Biochemist: The target is a DUF86 domain-containing protein from Sphingomonas oligophenolica: MSSRRVADRLTDVIDNIDAIARYIGTSTFEDYAADRLRKDATERCLERIIEAVVKIGNEQMSVVDPAFPVERARGLGNMLRHAYEEIDEGLIYNVVVDELPRLRAACAAALAS

The starting design is a 63-residue minibinder: MTKKQIMSKIYAEIMAVLDDDIDWFVDYLKKLSEEELEEILEKLEAMTDEERKKFIEELKKAA

In silico complex, binder last:
């Protein structure tokens, strides 16, 4: 994959993380869990993030963020597509709040290098 | 915990080893009682990812 295509996908990741940050705002988990529109919008952006990371692939992602768990991300994408009704809101909220900021920083650093 | 919450915790433990064809696993878990799901979760929490992958493979053979 060309460096330009990788950069475009990293930009997509950052844009969708930033969109999720706007959707969540200062919401508590309880506010998030009660708001179907916010949940649906967050999940859609998360699917886009996952798709971009999977298309970048393990080799290139190990350069961008060697600690990022690409296979775990792919598994989450499968759950969102095939089992979304079975997903606890807590799982999604924790990924978004606890994991995405680190990924964003790694993607931004990779773009600046 | 509700059945949905137990199932979601199971998914979180196995995401790294979960392949693209998960419909059988979802269907398998839906058939189990809360007690059976809690037993599976407890087992998975004690496993490495390699052990979890083998566990999933064995479940698929038995189903």
């Amino acid at each position: 994959m060309s460096s330009r295509r990788v950069a475009d996908r990293l930009t997509d990741v950052i844009d969708n993380i930033d969109a999720i940050a706007r959707y969540i705002g200062t919401s508590t988990f309880e506010d998030y869990a009660a708001d179907r529109l916010r949940k649906d919008a967050t999940e859609r952006c998360l699917e886009r993030i996952i798709e971009a990371v999977v298309k970048i692939g393990n080799e290139q992602m190990s350069v961008v963020d060697p600690a990022f768990p690409v296979e775990r991300a792919r598994g989450l994408g499968n759950m969102l597509r095939h089992a979304y009704e079975e997903i606890d809101e807590g799982l999604i909220y924790n990924v978004v709040v606890d994991e995405l900021p680190r990924l964003r920083a790694a993607c931004a650093a990779a773009l600046a290098s | 915990m509700t059945k949905k919450q137990i199932m979601s915790k199971i998914y979180a433990e196995i995401m790294a080893v979960l392949d693209d064809d998960i419909d059988w696993f979802v269907d398998y878990l839906k058939k189990l009682s809360e007690e059976e799901l809690e037993e599976i979760l407890e087992k998975l929490e004690a496993m490495t990812d390699e052990e979890r992958k083998k566990f999933i493979e064995e479940l698929k053979k038995a189903a």

How does it sit?

Structural biologist: Every structure and binding outcome here is computed, not measured. On the binder's first helix, Lys4 and Ser8 reach the target's Glu86–Glu89 stretch, Tyr11 lies against Met79 and Glu86, and Ala12 meets Arg72. From the following loop, Met15 covers the target's Arg72, Gly75, Leu76 and Met79, while Asp20 bonds to Arg74 and Asn78. On the second helix, Ile22 touches the target's Met79 and His82, and Lys30 pairs with Glu86.

Biochemist: M15K replaces the methionine lying across the target's Arg72, Gly75, Leu76 and Met79. Is it a gain-of-affinity mutation?

Structural biologist: No, predicted affinity falls, and the variant finds no reliable placement. A positive charge probably suits neither this greasy patch nor the neighboring arginine.

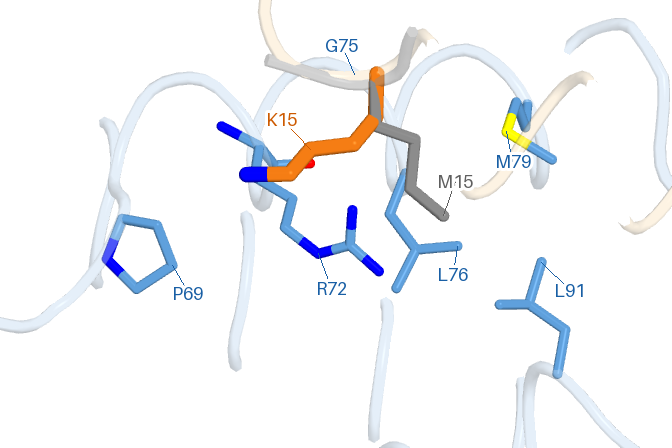
M15K laid onto the earlier pose near target Arg72, Leu76 and Met79, with the old side chain gray, the new orange and target residues blue. These views use one predicted model apiece and draw its polar contacts as dashes; the text goes by what most predictions agree on, which may be fewer bonds.

Biochemist: Ala12 makes just a backbone hydrogen bond with the target's Arg72. Tell me plainly whether A12W helps or harms.

Structural biologist: It helps predicted binding and becomes the incumbent. Trp12 keeps that bond and rests against the target's Arg72, Leu91 and Val95. The large ring likely buries nonpolar surface that alanine cannot reach.

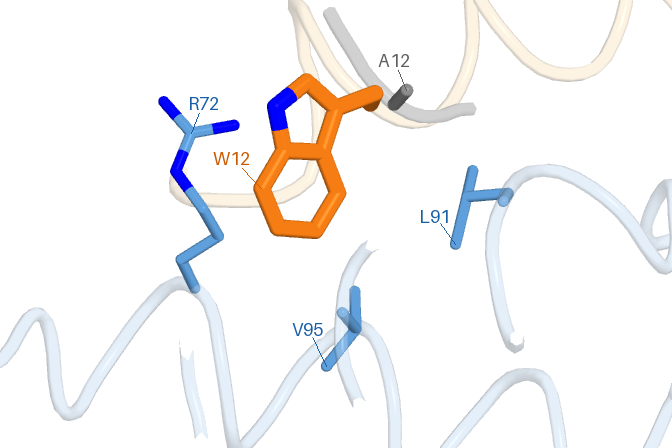
A12W with target Arg72, Leu91 and Val95.

Biochemist: Y11H/W12I changes that tryptophan and the tyrosine against the target's Met79 and Glu86. Does it reduce the hold?

Structural biologist: Yes, the modelled hold is reduced, and the pose becomes uncertain. Shrinking both aromatics may leave too little packing, but their effects cannot be separated.

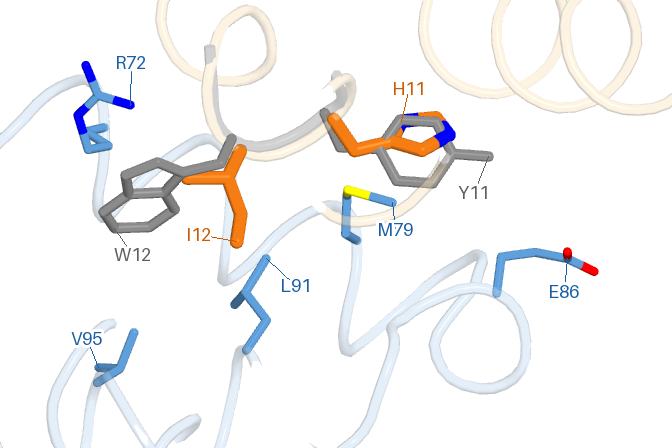
Y11H/W12I laid onto the earlier pose near target Met79, Glu86, Leu91 and Val95.

Biochemist: Lys31, on the second helix, has no lasting target contact. Does K31G gain affinity?

Structural biologist: No, computed affinity is about the same. Glycine makes no contact either, so the interface seems indifferent.

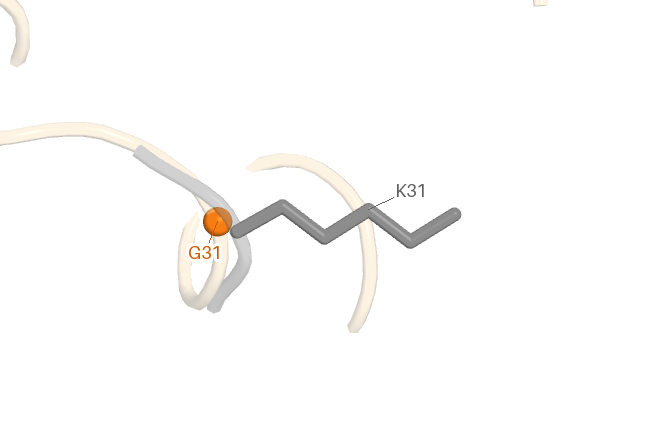
K31G, with no target residue near enough to show.

Biochemist: Ile22 leans on the target's Met79. Does I22Q help or harm?

Structural biologist: It harms predicted binding, leaving no dependable pose. A polar amide is presumably a poorer partner for methionine than a hydrocarbon.

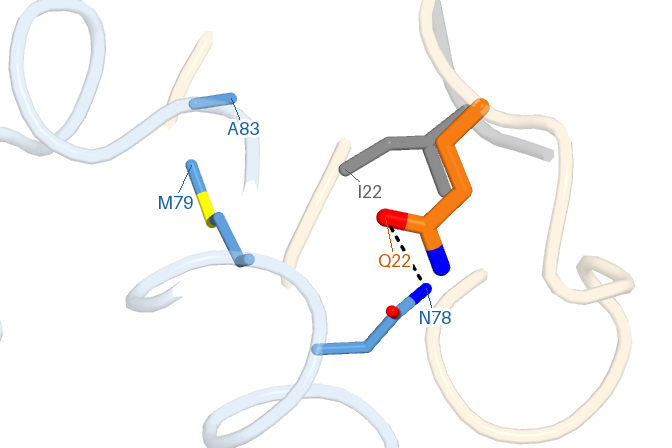
I22Q near target Asn78, Met79 and Ala83.

Biochemist: Ser8 sits against the target's Asp88 and hydrogen-bonds to its backbone. Does S8I weaken the hold?

Structural biologist: Yes, the expected hold is far weaker, with no settled placement. Isoleucine branches right beside its own backbone and may crowd the target's loop.

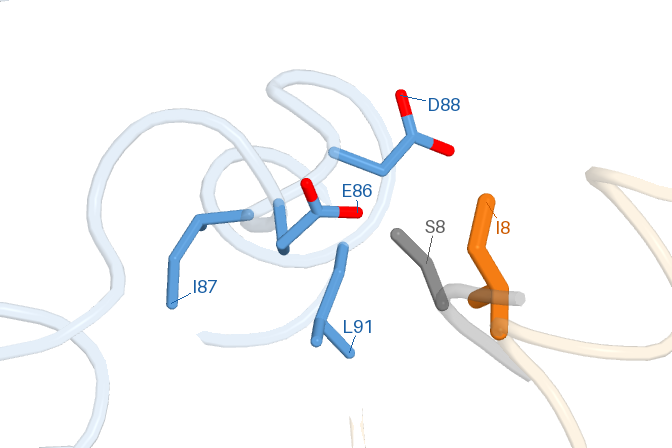
S8I near target Glu86, Ile87, Asp88 and Leu91.

Biochemist: I22V shortens the side chain on the target's Met79. Is that an affinity gain?

Structural biologist: No, predicted affinity is essentially unchanged, so isoleucine stays. Valine still reaches Met79, suggesting a compact nonpolar group suffices.

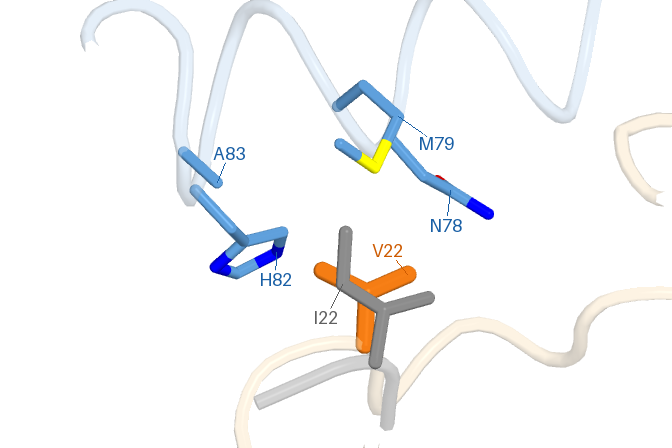
I22V near target Met79 and His82.

Biochemist: In the incumbent, Met15 touches the target's Arg72, Gly75 and Leu76. Is M15L helpful or harmful?

Structural biologist: Helpful, by prediction, and it joins A12W in the incumbent. Leucine covers the same residues, while Trp12 trades packing on the target's Arg72 for Leu76. A less flexible hydrophobe may fit more snugly, though the contacts alone don't settle why.

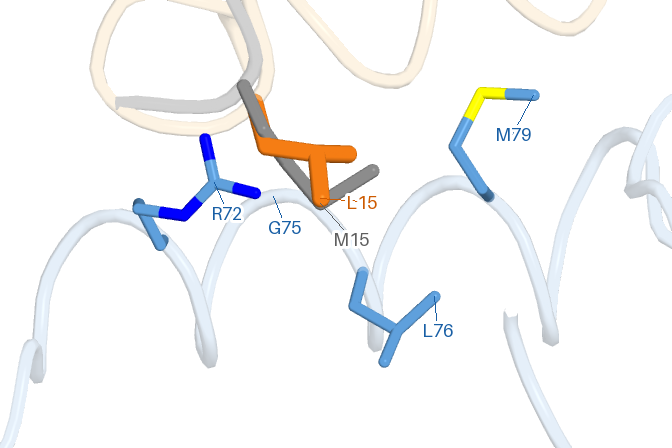
M15L with target Arg72, Gly75, Leu76 and Met79.

Biochemist: Ser8 now hydrogen-bonds to the target's backbone at Glu86 and Asp88. Does S8L loosen the grip?

Structural biologist: No, the modelled grip is about equal, and serine stays. Leucine gives up those bonds but nestles against the target's Asp88 and Leu91, which may compensate. It branches farther out than isoleucine, so shape likely matters more here than polarity.

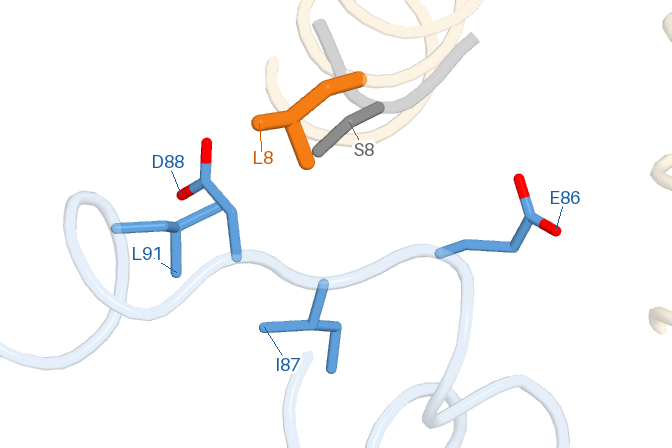
S8L near target Asp88 and Leu91.

Biochemist: In the binder's loop, Leu18 touches the target's Met79 and Asp20 hydrogen-bonds to Asn78. Does L18S/D20Q raise affinity?

Structural biologist: No, predicted affinity drops sharply, and no trustworthy pose emerges. Losing leucine's cover over Met79 is a plausible cause, but either mutation could contribute.

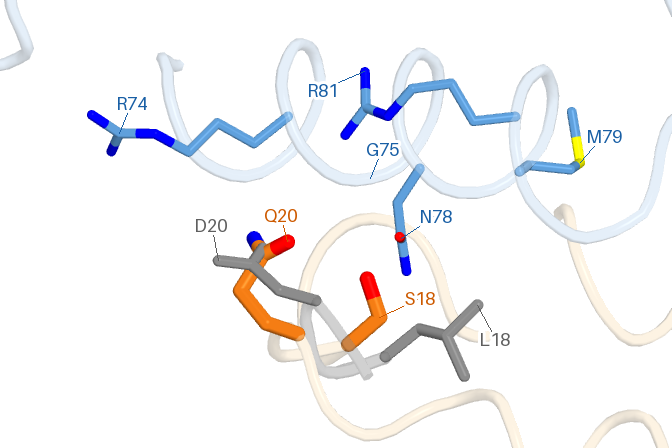
L18S/D20Q near target Asn78 and Met79.

Biochemist: Lys4 bonds to the backbone of the target's Glu85, and Tyr11 lies on Met79 and Glu86. Does K4S/Y11N help or harm?

Structural biologist: It greatly harms computed binding. The binder shifts: Ser4 has no stable contact, Asn11 bonds to the target's Asp88, and Ser8 and Trp12 lose their bonds involving the backbone. Asparagine may be too short to lie across Met79, though it isn't tested alone.

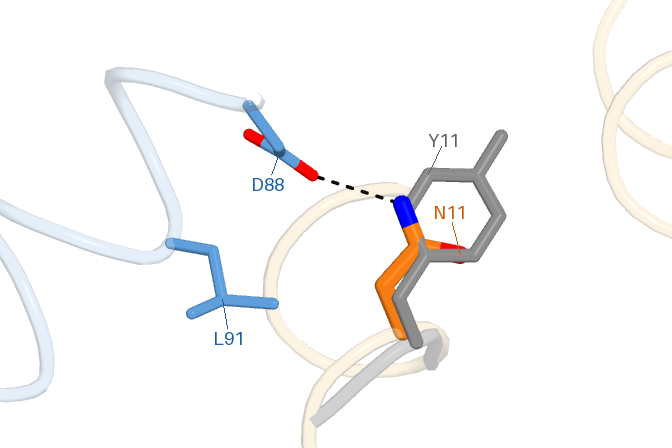
Y11N near target Asp88 and Leu91, with the old binder laid onto the new pose.

Biochemist: Ala16 is tucked against the target's Glu71 and Arg72. Does A16L reduce the hold?

Structural biologist: Yes, the predicted hold is greatly reduced. Leucine touches the same pair, but the binder moves, Ser8 changes hydrogen-bond partners and Tyr11 leaves the target's Glu86. The extra bulk probably levers the helix out of position.

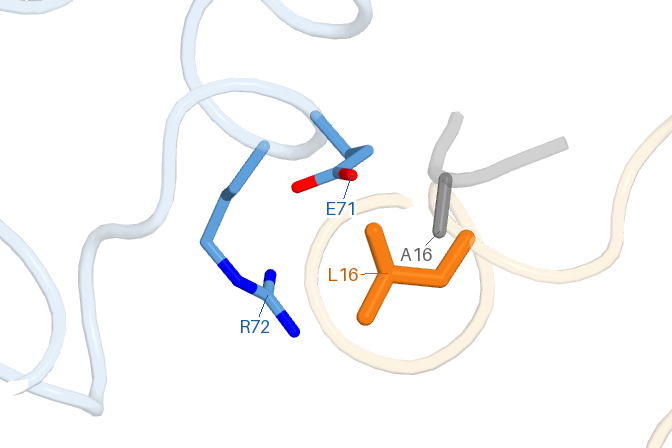
A16L with target Glu71 and Arg72.

Biochemist: Met7 only grazes the target's Glu86, and Asp21 has no persistent contact. Is M7R/D21N a gain in affinity?

Structural biologist: Yes, predicted affinity improves greatly, and both mutations enter the incumbent. Arg7 forms a salt bridge with the target's Glu86 as the binder's Lys30 loses its own. Asn21 stays off the target. The new bridge is the visible candidate, but removing Asp21's charge may also matter.

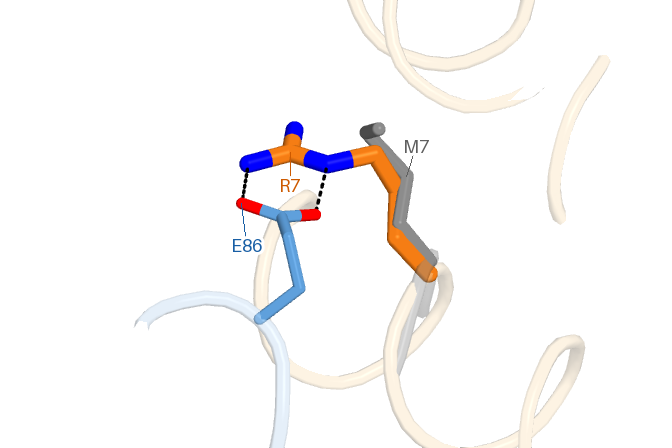
M7R with target Glu86.

Biochemist: Asp27, on the second helix, keeps no contact with the target. Does D27E help or harm?

Structural biologist: Neither, really, in the predictions. Glutamate preserves the charge and likewise finds no partner.

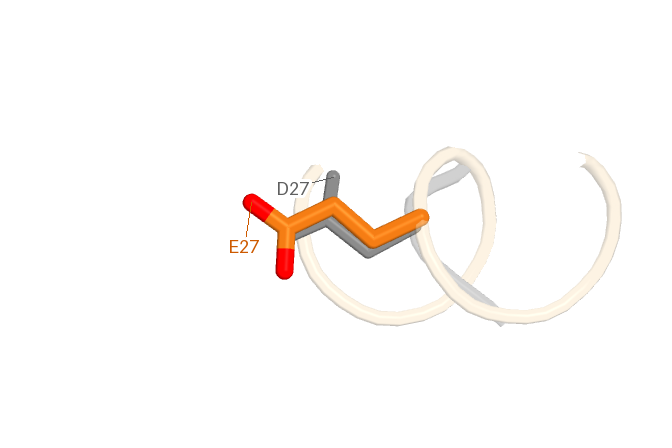
D27E, with no target residue within drawing range.

Biochemist: Arg7 pairs with the target's Glu86, and Asp19 has a backbone hydrogen bond with Asn78. Does R7S/D19E weaken the hold?

Structural biologist: Yes, the computed hold is much weaker. Ser7 makes no steady contact, Glu19 merely brushes Asn78, and Tyr11 slips off Glu86. That fits a valuable salt bridge, without isolating it from the loop change.

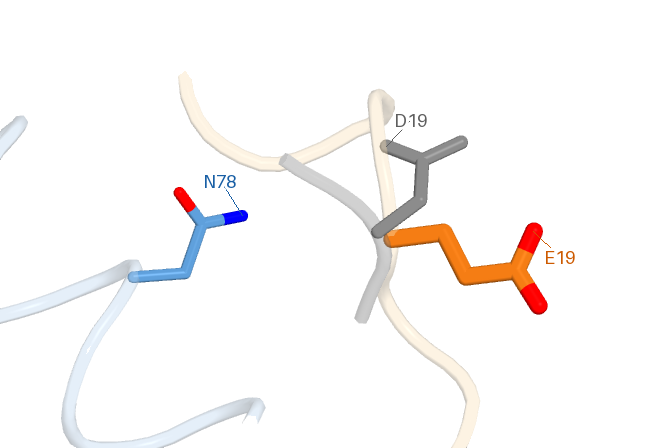
D19E near target Asn78.

Biochemist: Ile22 now contacts the target's Met79 and His82. Does I22Y improve affinity?

Structural biologist: No, expected affinity falls steeply. Tyrosine lies on the target's Asn78 and Met79, while the binder's Leu18 loses Met79 and Asp19 loses its bond to Asn78. The ring seems to displace its neighbors. With glutamine and valine, this points to a small, nonpolar site.

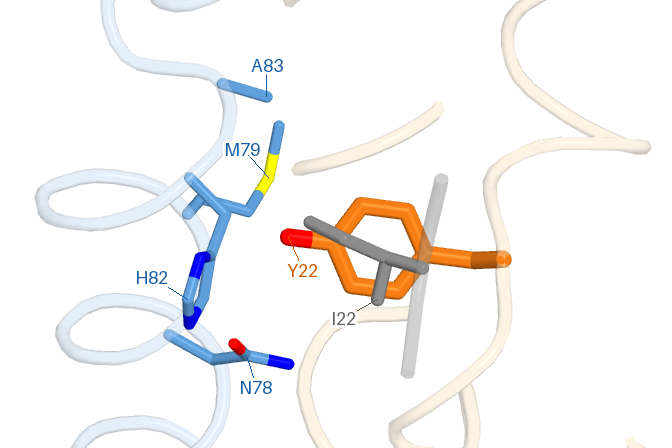
I22Y near target Asn78, Met79 and His82.

Biochemist: Y11Q alone replaces the ring against the target's Met79 and Glu86. Does it help or harm?

Structural biologist: Neither, as modelled, so tyrosine stays. Glutamine keeps both contacts and adds a hydrogen bond to Glu86, although Ser8 loses one to the target's Asp88. Reach may count for more than aromaticity here.

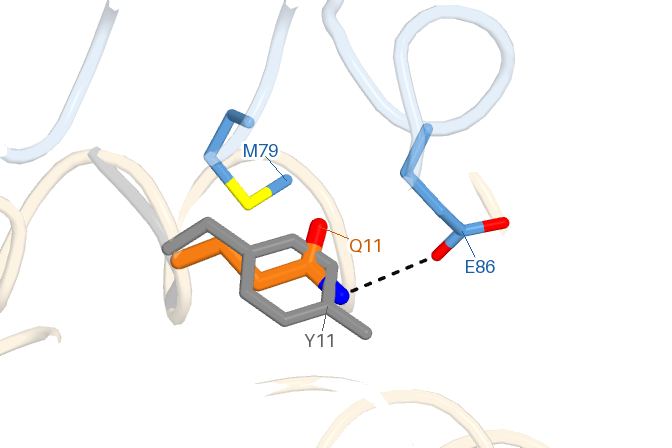
Y11Q with target Met79 and Glu86.

Biochemist: K4P removes the lysine bonded to the backbone of the target's Glu85. Does the hold suffer?

Structural biologist: No, the predicted hold is about the same, and lysine is kept. Proline makes no lasting contact, so that bond looks dispensable. This also casts suspicion on Asn11 in K4S/Y11N.

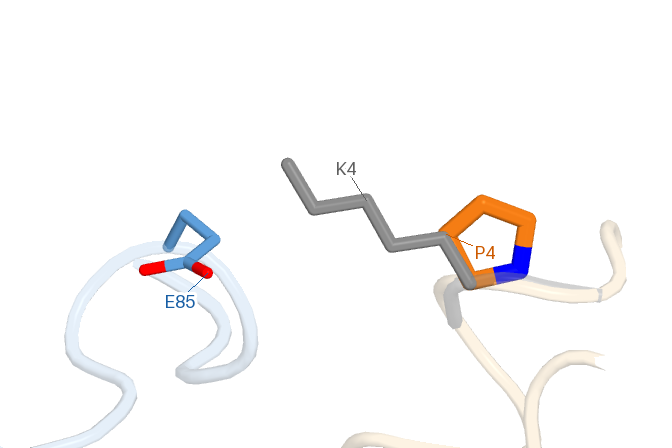
K4P near target Glu85.

Biochemist: Asp20 rests against the target's Asn78. Is D20K a gain-of-affinity mutation?

Structural biologist: No, computed affinity is roughly unchanged. Lysine just skims the target's Asn78 and His82, and Asp19 loses its backbone bond. Tolerating a charge reversal suggests position 20 is peripheral, and hints that L18S was the costlier half of L18S/D20Q.

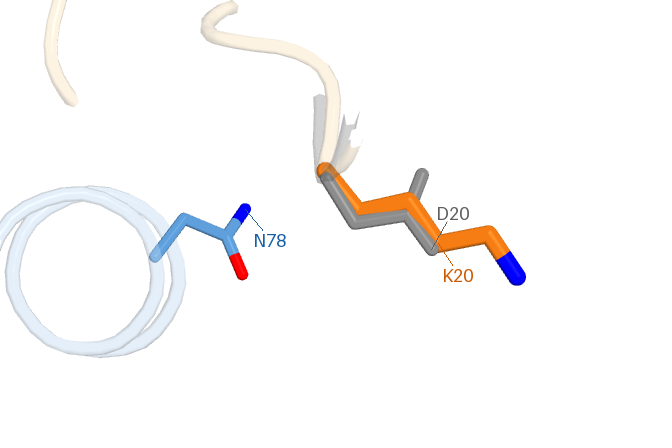
D20K near target Asn78.

Biochemist: Which design is best overall?

Structural biologist: The one carrying M7R/A12W/M15L/D21N, which has a confidently modelled interface and is predicted to bind far better than the start: MTKKQIRSKIYWEILAVLDDNIDWFVDYLKKLSEEELEEILEKLEAMTDEERKKFIEELKKAA

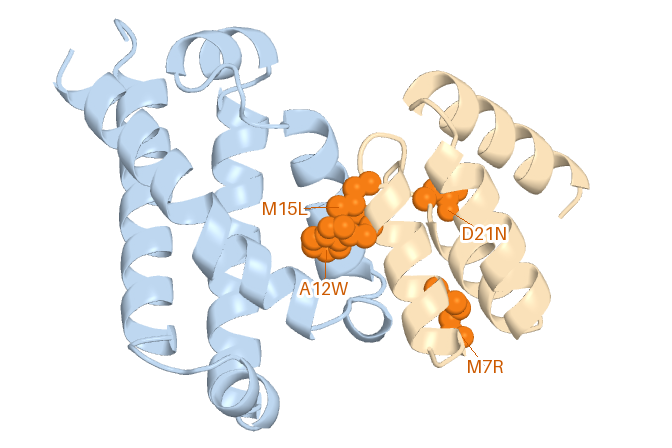
The final complex, with the target pale blue, the binder pale orange and side chains that differ from the start as orange spheres.

Biochemist: What does this target want from a binder?

Structural biologist: The predictions favor a nonpolar core with a charged edge. Binder position 12 suits a large aromatic over the target's Leu76, Leu91 and Val95, and position 15 a leucine beside Gly75 and Leu76. Around the target's Met79, they favor compact isoleucine or valine at 22, long-reaching tyrosine or glutamine at 11, and probably leucine at 18. Arginine at 7, facing the target's Glu86, is favored together with asparagine at 21. Position 8 accepts serine or leucine, and 16 does better with alanine.

They disfavor lysine at 15, isoleucine at 8, bulk at 16, and polar or large side chains at 22. Positions 4, 20, 27 and 31 appear tolerant of the single mutations tried.